The target was small ribosomal subunit protein bS6c.

Target sequence: MTKLNSYETLYIVKPELTEDSLAKLIESYQGLLLERGAKNIITQNRGRRTLKYMIKKYKDAHYVQMNYEGNGEVIQLLERAMKINESIVRFLTTAI

Starting minibinder: QPKRRLRPFLGTAILTRLDEHATPQVAKDLLETVESLELSKMNAKSFKRFFEEYKEDYEAEGSDEANEIVEYLEQMIKHLEEVIAAQ

Computed backbone of the complex, before any changes:
Amino acid sequence: MTKLNSYETLYIVKPELTEDSLAKLIESYQGLLLERGAKNIITQNRGRRTLKYMIKKYKDAHYVQMNYEGNGEVIQLLERAMKINESIVRFLTTAI
Amino acid sequence: QPKRRLRPFLGTAILTRLDEHATPQVAKDLLETVESLELSKMNAKSFKRFFEEYKEDYEAEGSDEANEIVEYLEQMIKHLEEVIAAQ
């Protein structure tokens, strides 16, 4: 029986994504988590935020937060997927 | 000196303050917050990478205000390196 831990991932998305593209992106990460056995997945679209200092030349960005239970393998796969995705500007995962 | 556990909203609060409201005082307050946290090795590594990325952005900005913020980010990174090394 695999013990699951609680995690929070906040990810920041390029402002150019349409609402439809953003929804599909969110669904893809939820699906990745589900496929890998994560549970109690809650995703919050925190909205578009204006930045005082630009992040990688963006003046605003979409902010999305996911809370979920999973193991280390799930985190590794999720963060690798985010790292190679050109639409993801930045992400942070913490254990709770 | 008592340490606080990391709570779910704290990562969001960190991002919001650095992204929307960044000043040297915000960075100083954030450093004090980070120093007050009981952080696992995993969380310390995550925060360190995150602050290193912000440091690069602020260095590229290059203003006097941004450079003051960089000094606090460097202290945060150093603290996190010590937390990681202690485990």

Every structure and every verdict on binding here came from computation, and none from experimental measurement.

## Variant 1: F9->G

We begin in a binder loop with F9->G, which was predicted to bind better. The phenylalanine had only grazed target E8, whereas glycine made a backbone hydrogen bond to it, and binder T12 settled against target L10. Glycine's flexibility may have let the backbone approach more closely. This swap was carried forward.

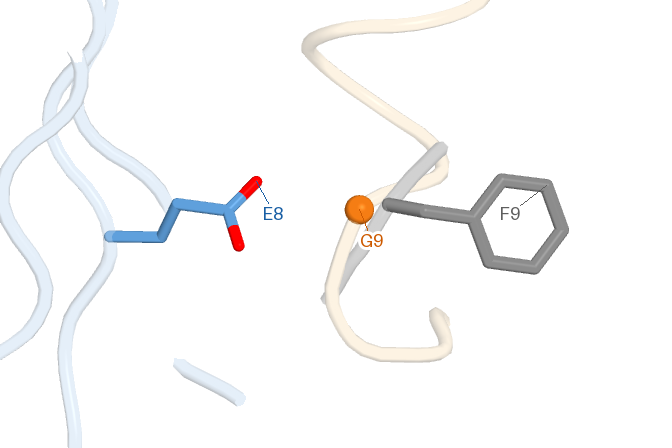
F9->G beside target E8, with the old side chain in gray, the new in orange and target residues in blue. These views use one predicted model apiece and draw its polar contacts as dashes; the text follows the consensus of the predictions, so the two can differ.

## Variant 2: N43->F

N43->F, in helix 3, gave a poorer predicted binder than the best design so far. Asparagine had rested against target T94 and A95 and hydrogen-bonded to the A95 backbone. Phenylalanine reached target Y7, I75, T93 and T94, but its ring could not supply that bond. Although binder S46 gained a hydrogen bond to target E79, binder L6, P8 and M42 each lost packing.

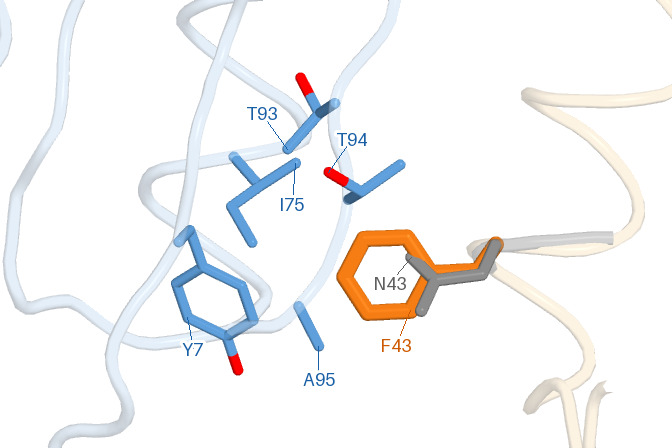
N43->F with target Y7, I75, T93, T94 and A95, the old binder superimposed on the new pose.

## Variant 3: N43->Y

With N43->Y, the design was predicted to bind far worse. Tyrosine still lay against target T94 and A95, yet the bond to the A95 backbone disappeared, as did the one from binder S46 to the target T93 backbone. Binder L6 and M42 lost contacts too. Apparently, covering the same residues could not replace hydrogen bonding to this strand.

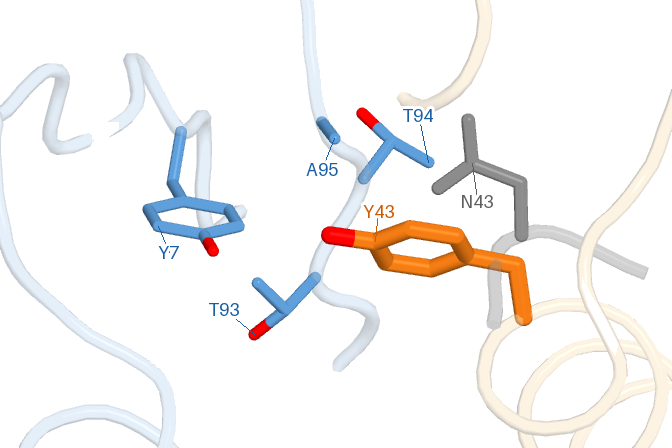
N43->Y among target Y7, T93, T94 and A95.

## Variant 4: S63->Y

The loop swap S63->Y was predicted to be tolerated, with no real change. Tyrosine leaned on target Y53, which serine had hardly reached. However, binder A66 lost its contact with that same ring, and binder E53 stopped packing against target R90. The gain and losses may have cancelled, and serine stayed.

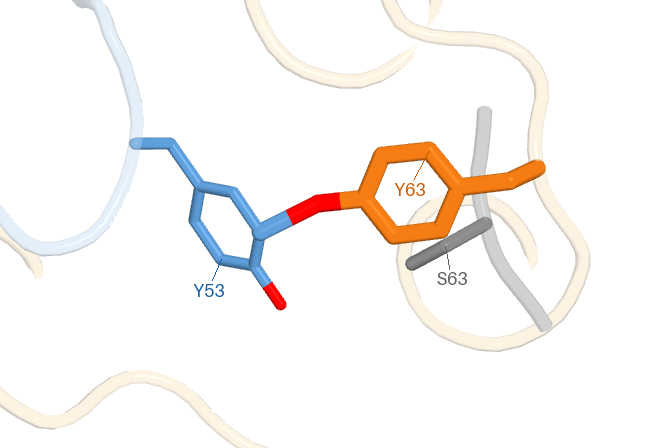
Binder S63->Y next to target Y53.

## Variant 5: T12->M

Now to helix 1, where T12->M was expected to make a stronger binder. Threonine had hydrogen-bonded to target E8 and Q65 while touching target L10 and R46. Methionine gave up the bonds, kept the packing and extended to target Y63. Its longer, flexible side chain plausibly covered enough extra surface to compensate. This became the best design so far.

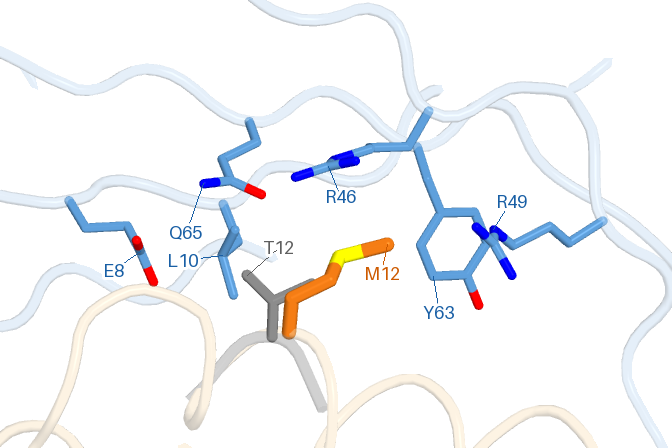
T12->M with target E8, L10, R46, R49, Y63 and Q65.

## Variant 6: N43->L

By the model, N43->L left the design less likely to bind. Leucine contacted target T93 and A95, and binder I14 and M42 found new packing, but the hydrogen bonds to the target backbone at A95 and T93 were lost. All three replacements for N43 had removed the A95 bond, which suggested that the small polar amide mattered more than bulk.

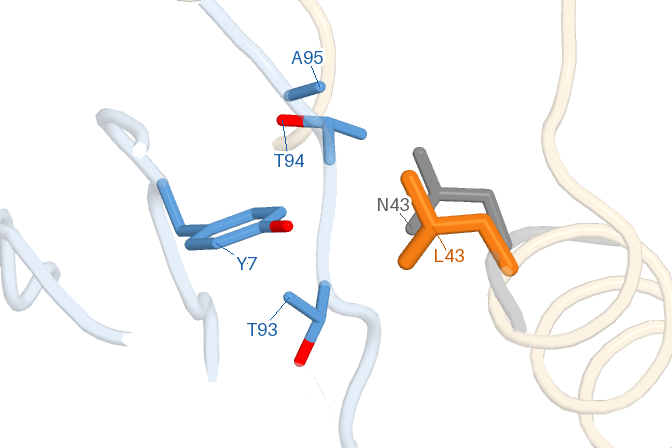
N43->L near target Y7, T93, T94 and A95, with the old binder overlaid on the new pose.

## Variant 7: P8->F, R49->V, Y58->F, E65->I

Together, P8->F, R49->V, Y58->F and E65->I were predicted to be severely damaging. Binder position 8 traded target I96 for N67. Valine lost the arginine's packing on target F91 and its hydrogen bond to that backbone. F58 still met target Y53, but I65 could keep neither the glutamate's salt bridge to target K52 nor its hydrogen bond to Y53. Binder A22 also lost its bond to K52. Stripping away polar links probably hurt, though no single swap could be blamed.

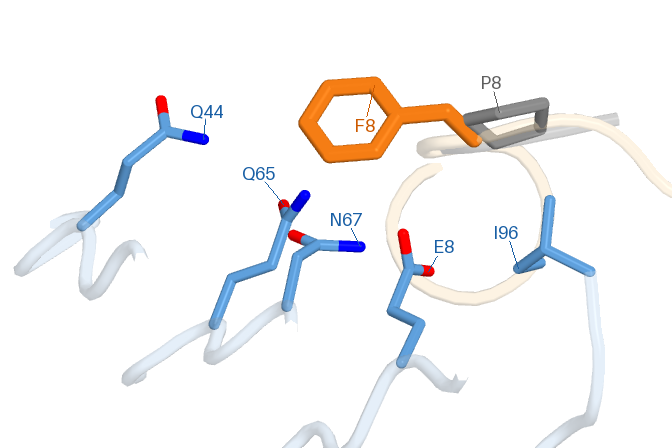
P8->F with target E8, Q44, Q65, N67 and I96.

## Variant 8: A22->Y

A weaker binder was expected from the loop swap A22->Y. The backbone hydrogen bond to target K52 survived, but the ring added no contact. Meanwhile, binder E65 lost its salt bridge to K52, and binder T16 came away from target R49. Perhaps the larger side chain disturbed the arrangement around the lysine.

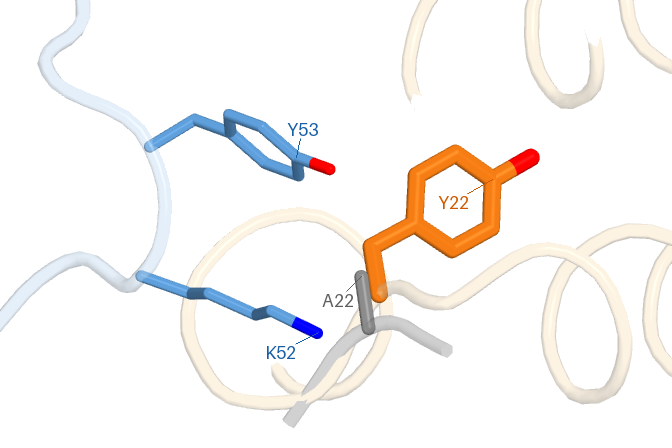
A22->Y beside target K52 and Y53.

## Variant 9: L6->G

L6->G, in the opening loop, produced a much poorer predicted binder. Leucine had lain across target T94 and I96, while glycine merely brushed I96. Binder T16 again lost target R49. The leucine probably served as a hydrophobic anchor for the loop, so glycine's usefulness at position 9 did not transfer here.

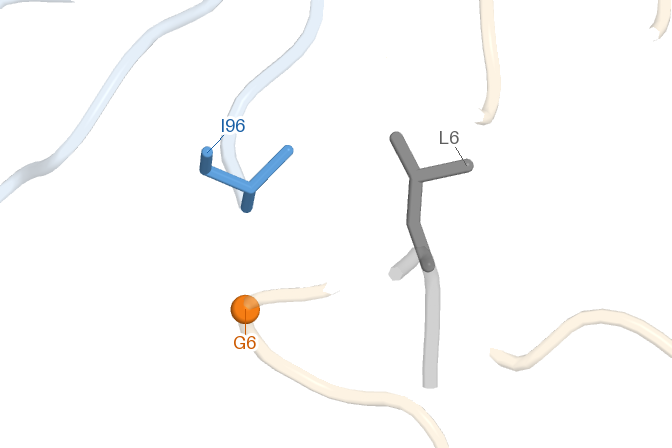
L6->G near target I96, with the old binder aligned to the new pose.

## Variant 10: M12->R

Predicted binding was about the same after M12->R. Arginine kept the packing on target L10 and R46, lost target Y63 and hydrogen-bonded to target Q65. It also brought a positive charge close to R46, which may have offset the new bond. The best design so far kept methionine.

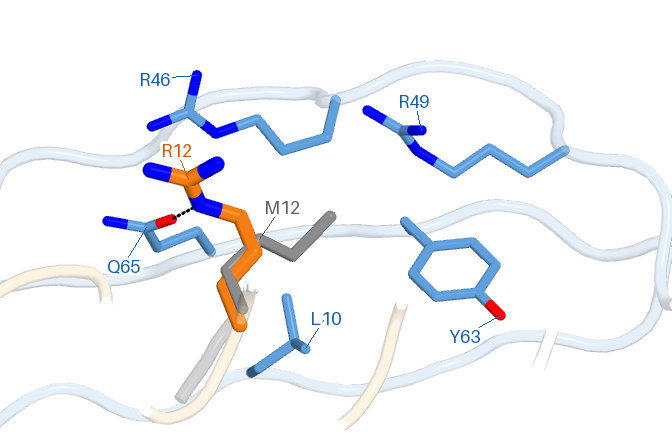
M12->R among target L10, R46, R49, Y63 and Q65.

## Variant 11: L6->M, G9->N, D19->A, A22->E

The combination of L6->M, G9->N, D19->A and A22->E was predicted to bind worse. M6 held target T94 but let go of I96. N9 kept the backbone bond to target E8 and added a hydrogen bond to Q65. A19 and E22 both retained backbone bonds to target K52, but alanine lost the aspartate's contacts with target L51 and Y63. Reduced packing at positions 6 and 19 was a possible cause, although these swaps were not tested separately.

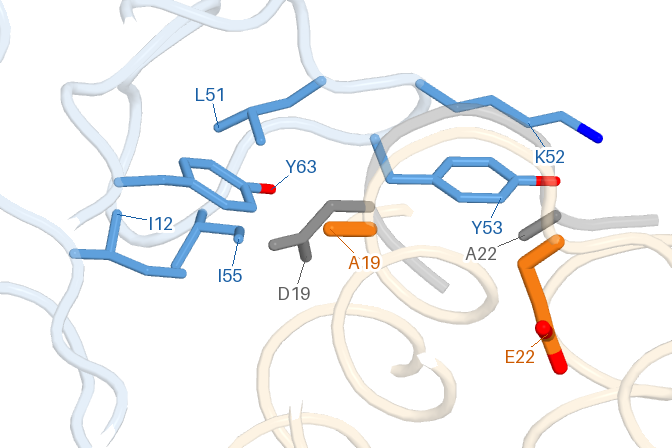
D19->A and A22->E with target I12, L51, K52, Y53, I55 and Y63.

## Variant 12: D19->L

D19->L, in helix 1, was predicted to be advantageous. Leucine preserved the backbone bond to target K52 and packed against target I12 and Y63, where aspartate had touched L51 and Y63. The aspartate's hydrogen bond to Y63 went, but neighbouring binder E20 supplied one instead, and binder L15 shifted its contacts toward target L92. This largely hydrophobic patch seemed to prefer a nonpolar side chain to a charge. The swap was kept.

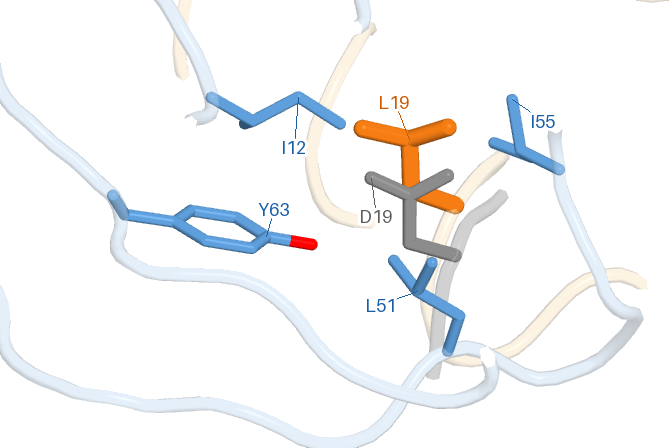
D19->L against target I12, L51, I55 and Y63.

## Variant 13: L15->A

One helical turn away, L15->A made the design more likely to bind, by the model. Leucine had pressed on target L10 and L92, and alanine scarcely reached either. Yet binder M12 now met target L92, and binder L19 met target L51. Trimming one side chain may have given its neighbours room to settle. Alanine joined the best design so far.

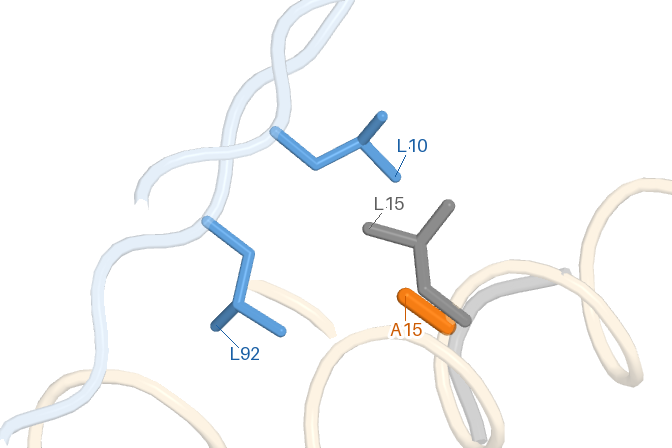
L15->A facing target L10 and L92.

## Variant 14: D57->T

Back in helix 3, D57->T was predicted to bind about equally well. Both residues touched target I55, and the salt bridge to target R90 became a hydrogen bond. A neutral polar partner therefore seemed adequate for that arginine, but the swap was not carried forward.

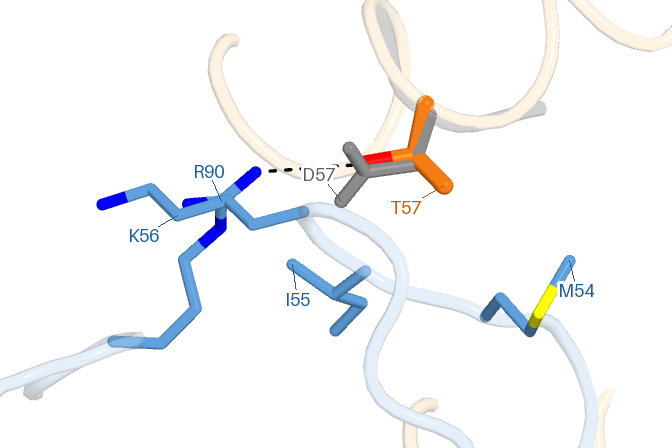
D57->T with target M54, I55, K56 and R90.

## Variant 15: L10->E, M12->T, D57->E, Y58->L

A better predicted binder came from combining L10->E, M12->T, D57->E and Y58->L. Binder position 10, previously without a steady contact, now just skimmed target E8. T12 exchanged methionine's broad packing for hydrogen bonds to E8, while still touching target L10. The longer E57 kept target I55 and the R90 salt bridge, and also hydrogen-bonded to the target K56 backbone. L58 replaced tyrosine against target Y53, which binder A22 and A66 now touched too.

All four swaps were kept, and none could take the credit alone. In particular, this did not show that threonine by itself now beat methionine.

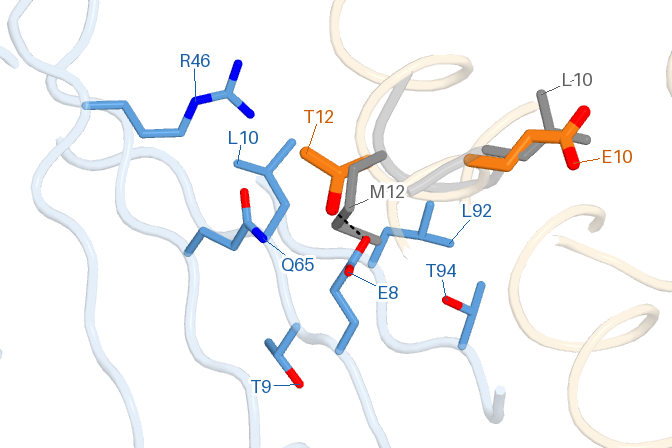
Binder M12->T and L10->E with target E8, T9, L10, R46, Q65, L92 and T94.

## Variant 16: H21->S

H21->S, at the end of helix 1, was predicted to be neutral. Neither residue did more than graze target K52. Binder L19 regained packing on target I12 and L51, while binder E20 lost its hydrogen bond to target Y63. The position appeared peripheral, and histidine stayed.

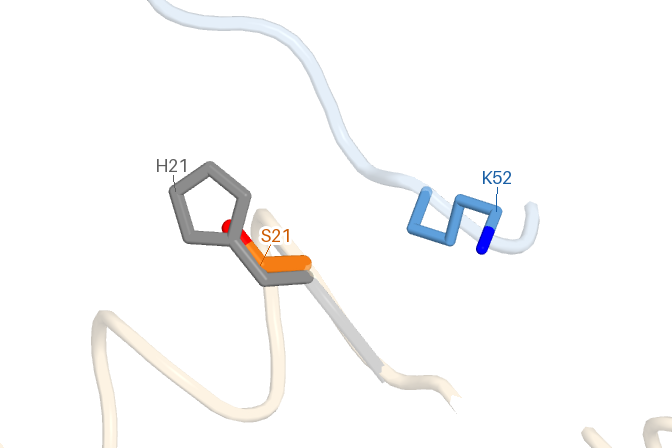
H21->S beside target K52.

## What the predictions favored

Variant 15 was the best overall, and was predicted to bind far better than the start. It carried F9->G, L10->E, L15->A, D19->L, D57->E and Y58->L, with position 12 back at threonine.

Final sequence: QPKRRLRPGEGTAIATRLLEHATPQVAKDLLETVESLELSKMNAKSFKRFFEEYKEELEAEGSDEANEIVEYLEQMIKHLEEVIAAQ

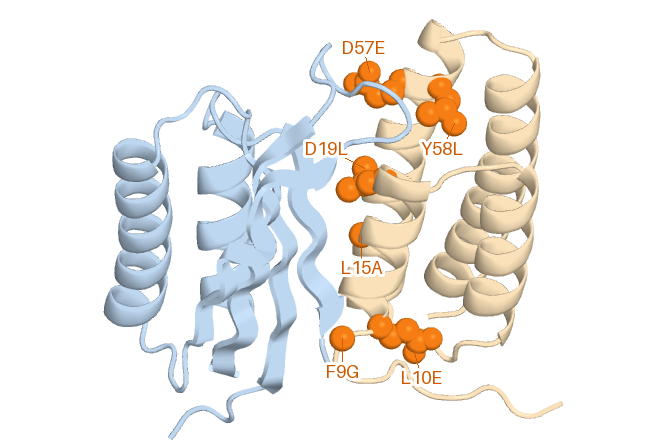
The final complex, with the target in pale blue, the binder in pale orange and side chains that differ from the start as orange spheres.

So what did this target want? Along its F91 to A95 strand, the predictions favored hydrogen bonds to the backbone from binder N43, S46 and R49, flanked by hydrophobic packing from binder L6, F47 and F50. They favored small residues at binder positions 9 and 15 and leucine at 19, while position 12 accepted several chemistries.

Acidic partners met the target's positive charges: binder E20 paired with target R49, binder E53 and E57 with target R90, and binder E65 with target K52. Binder A22, L58, E61, A66 and I69 surrounded target Y53.

The predictions argued against bulky or hydrophobic replacements for binder N43, removing the L6 side chain, and placing a large ring at position 22. More tentatively, since those swaps came in a group, they also argued against making binder R49 and E65 nonpolar.